Designing a minibinder against a tRNA methyltransferase

The starting design is a 65-residue minibinder, modelled against tRNA (guanine(46)-N(7))-methyltransferase from Verrucomicrobiota, or possibly one domain of it.

Target sequence: MRATASRPEFSGRIEASYLLEYLLPRESLRALHVYFPDPWPKRKHRKNRLVNARFTELARRVLTPGGVVYLRTDDEDYFAQMTAAFAANTDFCLAEMPAELSRIMTDFEKDFLAKGVNTRRAAYQRR

Starting binder: MKKLFSNKDFSLYLDEENKVLYRPEKTKKYHPSEISSKEALSIYRNIVEFHKKQKPMTLIIQYPR

Predicted complex (target, then binder):
């Protein structure tokens, strides 16, 4: 499912990938969070998924060296795609959250887990 | 219309309804965007702070579940 009012039929509408490629300055982010992008669960629609191999190149563009992309999704197939895409990009490595940040995120995540969602999370650090 | 950013490849504008328009230098035409006013403000702050202070920022792109 896409964000509200994010599905125009005309060219020139801005998607997240376009934002990252053309609108944000190179190396302007120390952290990029992408939460719950549309999983497009039907196989024929999966080419519409935001997070793929090309996305990892765009994330590299906008992140500083040492910057981190944080991903969250409720869809297991999409999560496998996300992790495979970043694992294949040699400009990224699997990132661990700092212990302090992990405690904060854990408390925040407890509230969301009480709402019955199996959220998958990953983080990748740009070299 | 307010110009938020410009470089050799494109410009960003904020229209009177607070929607972001982009204008590629190649075509020089205004294009509507899907960027909300909240996202536009975040982009604007990131661009301004990056150019003024050389300080990288955090961007959160969150879709509804």
């Amino acid at each position: 499912m896409r964000a509200t009012a994010s599905r125009p039929e005309f060219s020139g509408r801005i998607e997240a990938s376009y934002l990252l490629e053309y609108l944000l300055p190179r190396e302007s982010l120390r952290a990029l969070h992408v939460y719950f992008p549309d999983p497009w669960p039907k196989r024929k629609h999966r080419k519409n998924r935001l997070v793929n191999a090309r996305f990892t190149e765009l994330a590299r563009r906008v992140l500083t060296p040492g910057g981190v992309v944080y991903l969250r999704t409720d869809d297991e197939d999409y999560f496998a795609q996300m992790t495979a895409a970043f694992a294949a990009n040699t400009d990224f490595c699997l990132a661990e959250m700092p212990a302090e940040l992990s405690r904060i995120m854990t408390d925040f995540e407890k509230d969301f887990l009480a709402k019955g969602v199996n959220t998958r999370r990953a983080a990748y650090q740009r070299r | 219309m307010k110009k938020l950013f410009s470089n050799k490849d494109f410009s960003l504008y904020l229209d009177e309804e607070n929607k972001v328009l982009y204008r590629p230098e190649k075509t020089k035409k205004y294009h509507p965007s899907e960027i909300s006013s909240k996202e536009a403000l975040s982009i604007y702050r990131n661009i301004v702070e990056f150019h003024k202070k050389q300080k990288p920022m955090t961007l959160i792109i969150q879709y509804p579940r």

The binder's fourth strand, Met57 to Tyr63, forms backbone hydrogen bonds with the target between Ser28 and Tyr35. Its helix rests near target Pro25, and a loop covers target Ile14. All structures and changes in binding here are predictions, not measurements.

Each variant is compared with the reference, the best design so far. Substituted residues belong to the binder, and their contact partners to the target.

What do P56N and R65E do? Pro56 lies against target Leu29, Arg30 and Thr64, while Arg65 touches Phe36, hydrogen-bonds to Thr119 and forms a salt bridge with Asp74. The predicted effect is about neutral, so the reference stays. Asn56 keeps only Arg30, and Glu65 meets Phe108. The binder shifts, and new helix contacts may offset the losses.

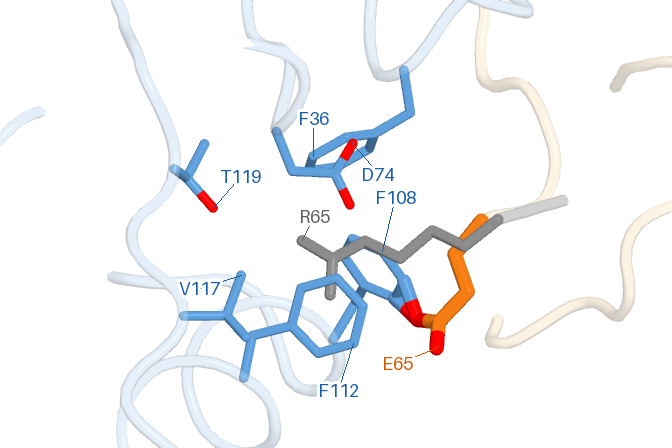
R65E near target Phe36, Asp74 and Phe108, with the old side chain gray, the new one orange and the target blue. These views use one predicted model apiece and draw its polar contacts as dashes; the text goes by what most predictions agree on, which may be fewer bonds.

What about T58A with R65K, which keeps the charge facing target Asp74? Thr58, in the fourth strand, hydrogen-bonds to Arg30 and touches Ala31. The variant comes out behind in the prediction. Its placement is uncertain, though alanine necessarily lacks the hydroxyl for that bond.

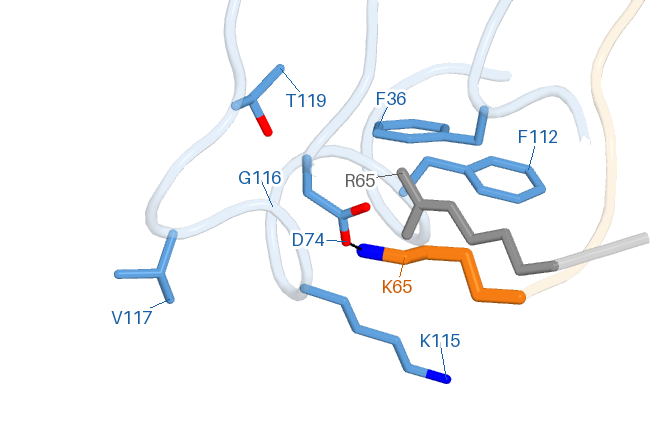
R65K near target Phe36, Asp74 and Thr119.

How does S33T fare with R65Y? Loop residue Ser33 touches target Ile14, and Arg65 pairs with Asp74. The predicted effect is negative. No reliable pose emerges to show whether the added methyl or the uncharged ring is responsible.

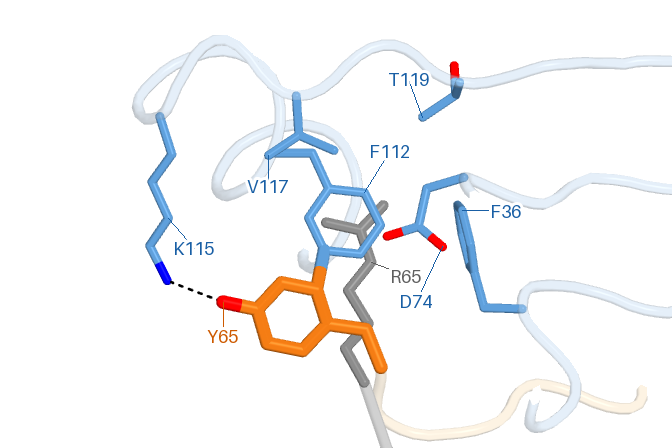
R65Y near target Phe36, Asp74 and Phe112.

Suppose R65Y, again removing the partner of target Asp74, comes with I61V? Ile61, mid-strand, rests on target Ala16 and Leu32. This is expected to be a weaker binder, and its position is unresolved. Valine may underfill the site, but R65Y could also be responsible.

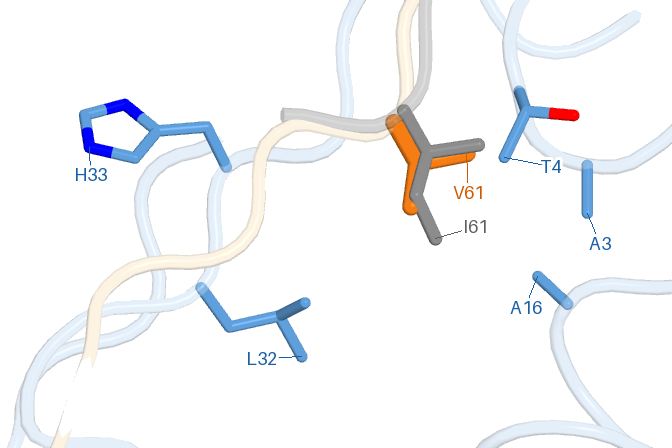
I61V near target Ala16, Leu32 and His33.

What happens with the loop substitutions Y30R and E34F? Tyr30 has no lasting contact, and Glu34 touches target Pro8, Arg13 and Ile14. The variant comes out far ahead in the prediction and becomes the reference, carrying both forward. Arg30 has no steady partner either, while Phe34 lies on Gly12, where the missing side chain may let a ring approach the backbone. The pose also shifts: binder Phe10 leaves target Tyr22 and Leu23 for Ile14, and binder Tyr22 reaches Ala16 and Leu19. Neither substitution can take sole credit.

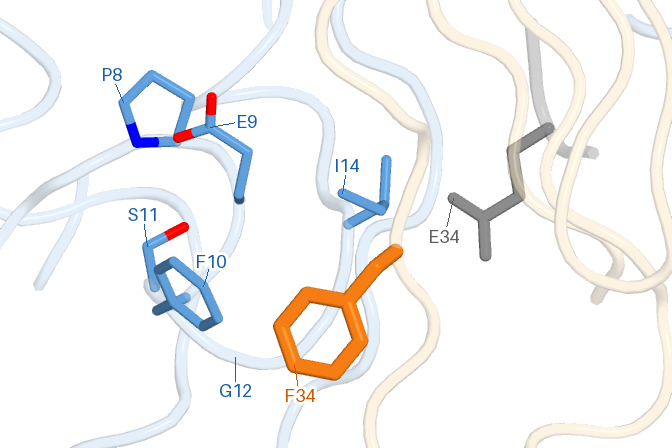
E34F near target Pro8, Gly12 and Ile14, with the old binder laid onto the new pose.

Now, what of H51N and M57S? In this reference, helix residue His51 touches target Ser28, and Met57 covers Ser28 and Leu29. The predicted effect is strongly negative. Asn51 only grazes Pro25 and Ser28. Ser57 keeps the backbone bonds but loses the packing, suggesting that strand pairing needs side-chain support.

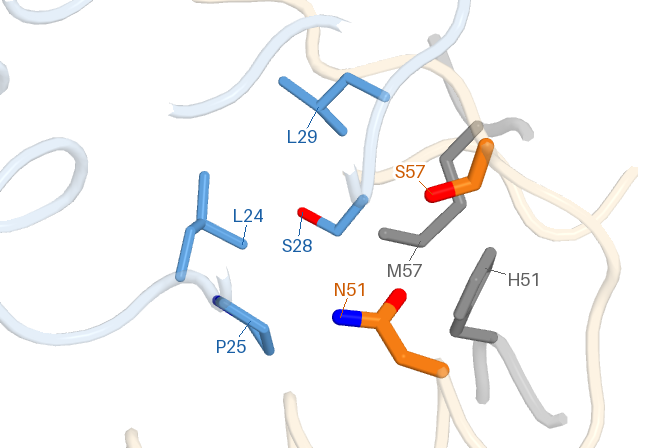
M57S and H51N near target Pro25, Ser28 and Leu29.

How do two valines, F34V and I47V, compare? Phe34 covers target Gly12, and Ile47, in the helix, meets Leu24. The variant falls behind in the prediction. Val47 still reaches Leu24, but Val34 merely brushes Ser11 and Gly12, so the missing ring is the likelier cause.

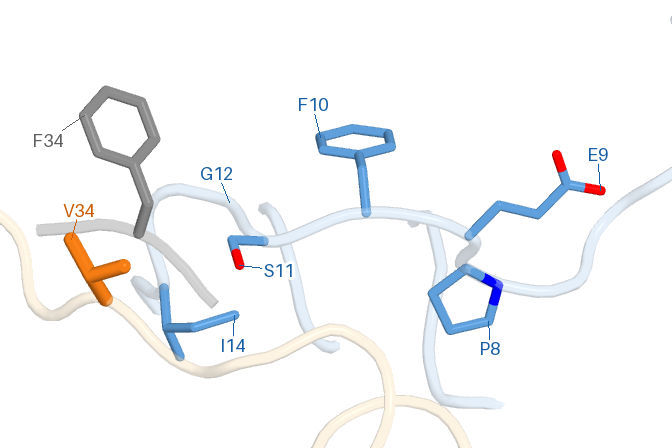
F34V near target Ser11, Gly12 and Ile14.

What if K19N accompanies I61N? Lys19, in the third strand, hydrogen-bonds to the backbone of target Ile104, and Ile61 now touches Ala16, Leu32 and Val34. A much weaker binder is expected, with no dependable pose. Burying an amide among these nonpolar residues would plausibly be costly, as might shortening the lysine.

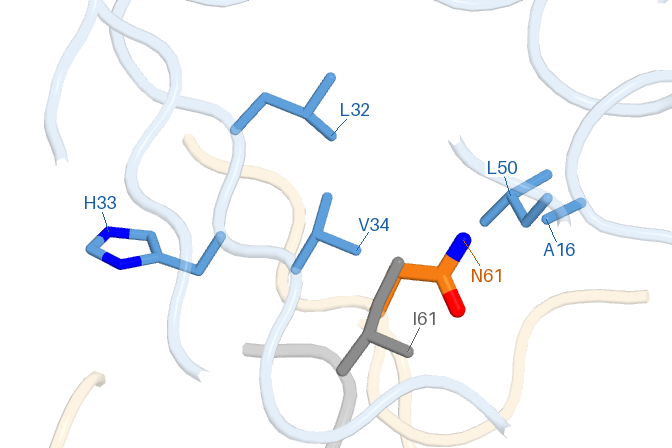
I61N near target Ala16, Leu32 and Val34.

What about two tryptophans, P32W and A40W? Loop residue Pro32 touches target Arg13, while Ala40, in the helix, scarcely reaches Tyr18 and Leu23. The prediction comes out about level, leaving the reference unchanged. Trp32 keeps Arg13, and Trp40 presses against Pro8, Tyr18 and Leu23, hydrogen-bonding to Tyr18. The contacts do not explain why this brings no gain.

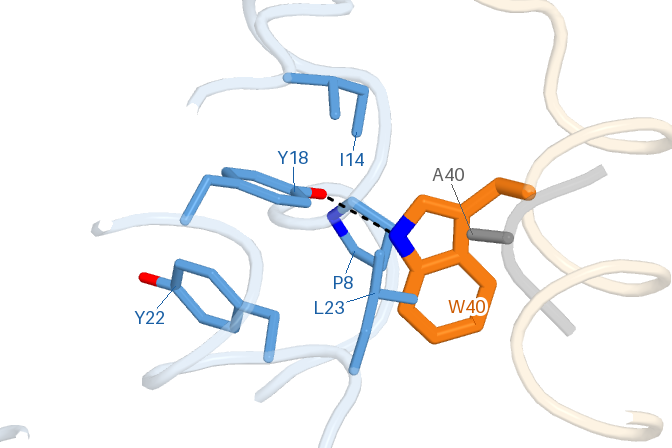
A40W near target Pro8, Tyr18 and Leu23.

Where do R30W and I61Q lead? Arg30 has no steady partner, whereas Ile61 sits among target Ala16, Leu32 and Val34. The variant comes out far behind in the prediction and cannot be placed reliably. Glutamine is longer than asparagine but still polar, which may be the shared problem.

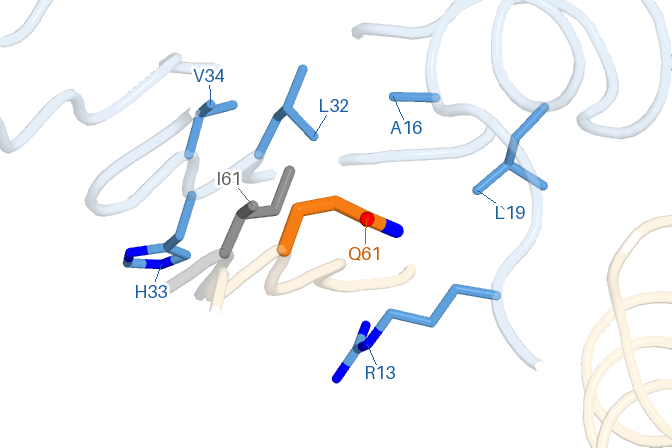
I61Q near target Ala16, Leu32 and Val34.

Can I35L and M57F, both nonpolar exchanges, make a difference? Loop residue Ile35 touches target Ile14, and Met57 covers Ser28 and Leu29. The predicted effect is negative. Both replacements keep those partners, and Leu35 adds a backbone bond to Ile14. However, the binder shifts, its helix gaining Pro25 and Glu27 while its Phe10 and Tyr22 lose Ile14, Ala16 and Leu19. That trade may be unfavorable.

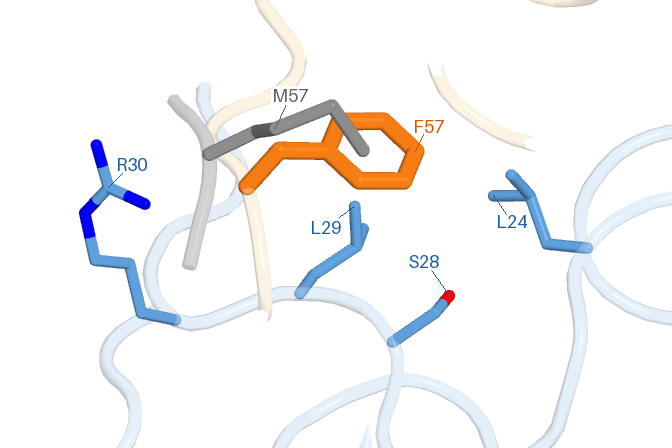
M57F near target Leu24, Ser28 and Leu29.

What follows from K29D with I61H? Lys29, in a loop, has no regular contact, and Ile61 rests on target Ala16, Leu32 and Val34. This is expected to be a far weaker binder. Its pose is uncertain, but a flat, polar ring probably suits that site poorly.

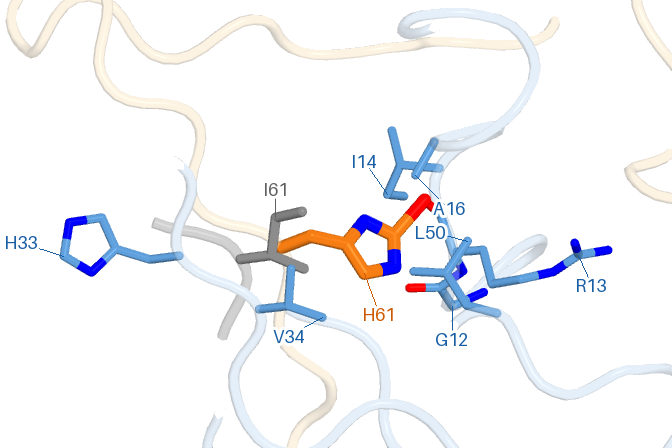
I61H near target Ala16, His33 and Val34.

And H51L with Y63W? His51 touches target Ser28, and Tyr63, ending the fourth strand, meets Phe36, Pro37 and Leu50. The predicted effect is large and negative. Leu51 adds Pro25, Trp63 adds Ala16, and binder Arg30 forms a salt bridge with Asp38, yet binder Phe34 leaves Gly12. That loss may matter, although the contacts give no clear explanation.

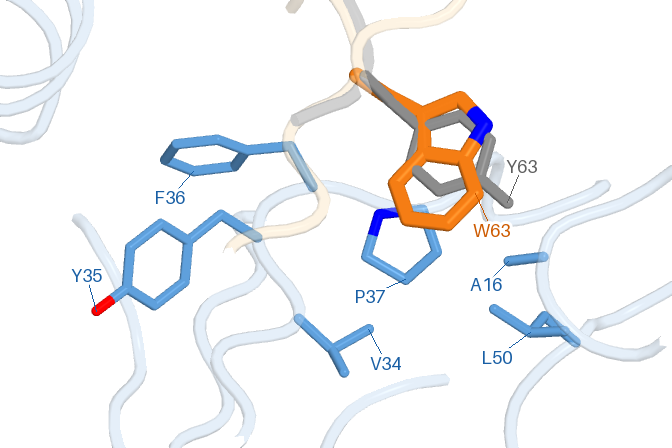
Y63W near target Phe36, Pro37 and Leu50.

How about I61T with R65S? Ile61 contacts target Ala16, Leu32 and Val34, while Arg65 here touches only Phe36. The variant lands far behind in the prediction, without a trustworthy pose. Threonine is branched like isoleucine, but its smaller size and hydroxyl may spoil the fit.

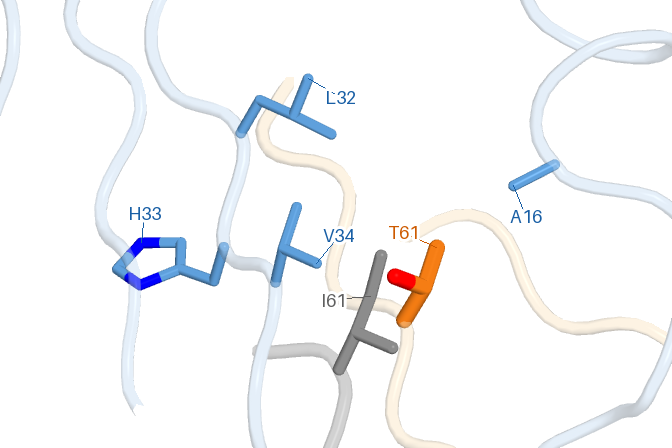
I61T near target Ala16, Leu32 and Val34.

What do F34Y and L59W bring? Phe34 lies on target Gly12, and Leu59, in the fourth strand, nestles among Leu19, Leu29 and Leu32. A much weaker binder is expected. Tyr34 keeps Gly12 and adds Arg13. Trp59 keeps Leu29 and takes up Leu24, which binder Ile47 loses, but gives up Leu19 and Leu32. The ring may be too bulky for this leucine cluster.

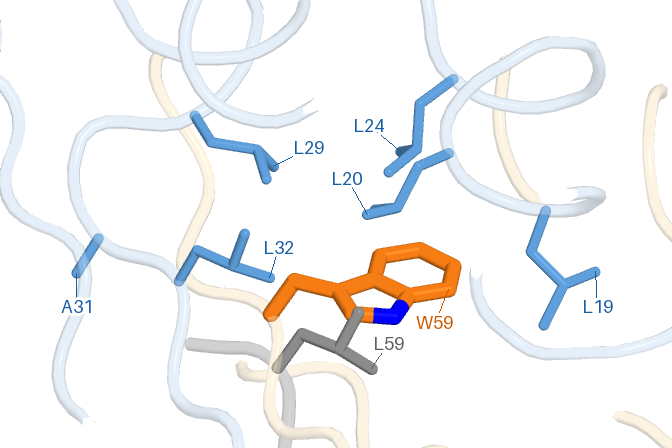
L59W near target Leu19, Leu24, Leu29 and Leu32.

What about the conservative pair D15E and L59I? Asp15, in the second strand, has no steady partner, and Leu59 touches target Leu19, Leu29 and Leu32. The predicted effect is strongly negative. Glu15 also finds no partner, Ile59 trades Leu19 for Leu24, and binder Ser33 loses its backbone bond to Ile14. Both replacements of Leu59 miss Leu19, suggesting that shape matters as well as size.

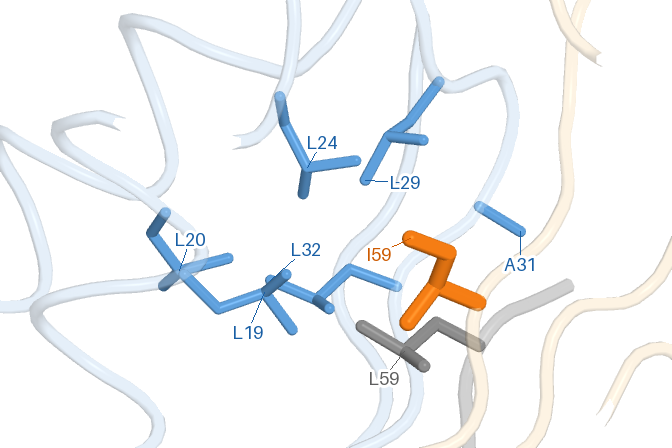
L59I near target Leu19, Leu24, Leu29 and Leu32.

Does I61T behave differently alongside S33T? Ser33 bonds through its backbone to target Ile14, and Ile61 occupies the site beside Leu32. The variant comes out far behind in the prediction, its placement again doubtful. Every variant replacing Ile61 has lost ground, which implicates that position, though none changes it alone.

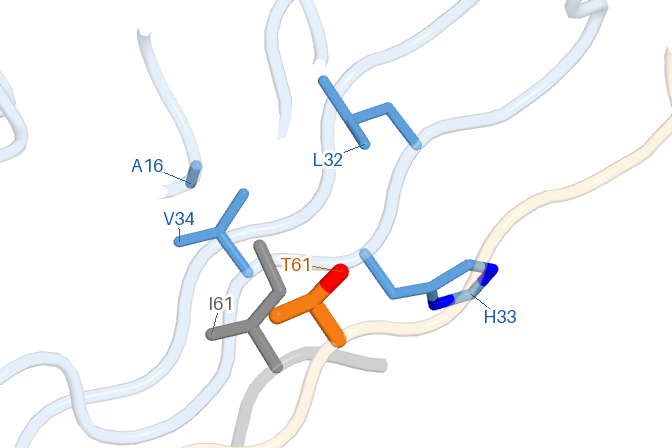
I61T near target Ala16, Leu32 and His33.

What happens when M57K and Q62D put charges on the fourth strand? Met57 covers target Ser28 and Leu29, and Gln62 touches Phe112. This is expected to be a much weaker binder. No pose is reliable, but charges beside leucine and phenylalanine could give up water without finding a compensating partner.

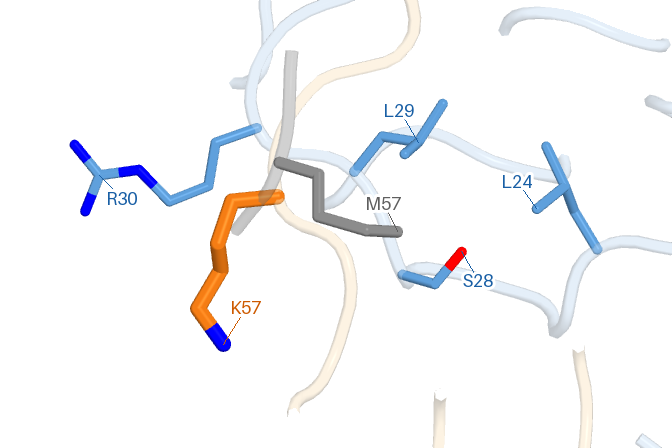
M57K near target Ser28, Leu29 and Arg30.

How do R23L and Y63F fare? Arg23, in the third strand, only skims target Phe108, and Tyr63 meets Phe36, Pro37 and Leu50. The variant comes out ahead in the prediction and becomes the reference. Leu23 settles on Ala16, and Phe63 keeps the tyrosine's partners. Binder Tyr22 moves from Ala16 and Leu19 to Phe108, Ile60 gains Tyr35, and Arg65 regains its bond to Thr119. Removing a charge and a hydroxyl may suit this nonpolar surface, though their contributions cannot be separated.

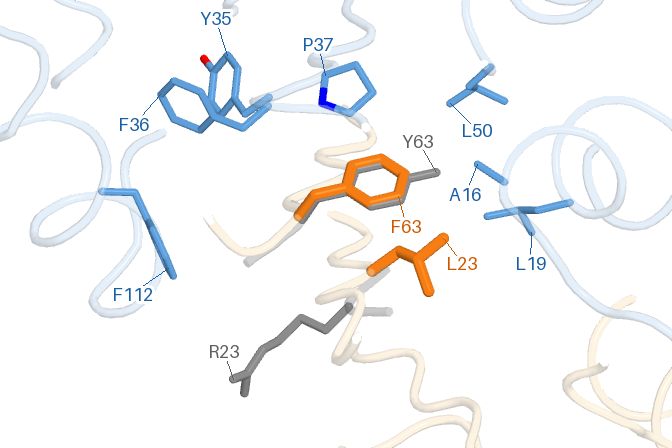
Y63F and R23L near target Ala16, Phe36, Pro37 and Leu50.

That design is the best overall, carrying R23L, Y30R, E34F and Y63F. Its interface is modelled with confidence, and it is expected to be a much stronger binder than the start.

Final binder: MKKLFSNKDFSLYLDEENKVLYLPEKTKKRHPSFISSKEALSIYRNIVEFHKKQKPMTLIIQFPR

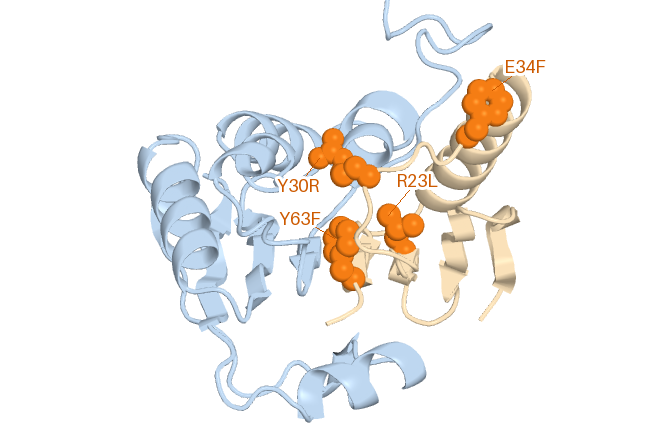
The final complex, with the target pale blue, the binder pale orange and side chains that differ from the start as orange spheres.

So what does this target want? The predictions favor a binder strand paired with target Ser28 to Tyr35 and supported by well-fitted nonpolar side chains: methionine at 57 against Leu29, leucine at 59 reaching Leu19, isoleucine at 61 among Ala16, Leu32 and Val34, and phenylalanine at 63 beside Phe36, Pro37 and Leu50. Around that strand, they favor phenylalanine at binder position 34 over target Gly12 and leucine at 23 against Ala16. The best design also keeps binder His51 by Ser28 and Arg65 by Asp74, although that salt bridge appears dispensable in one variant.

Since substitutions come in pairs, these preferences are inferences. The predictions argue against polar or smaller residues at binder positions 57 and 61, a ring at 57, tryptophan at 59 or 63, and even isoleucine at 59. Added contacts alone do not ensure stronger predicted binding.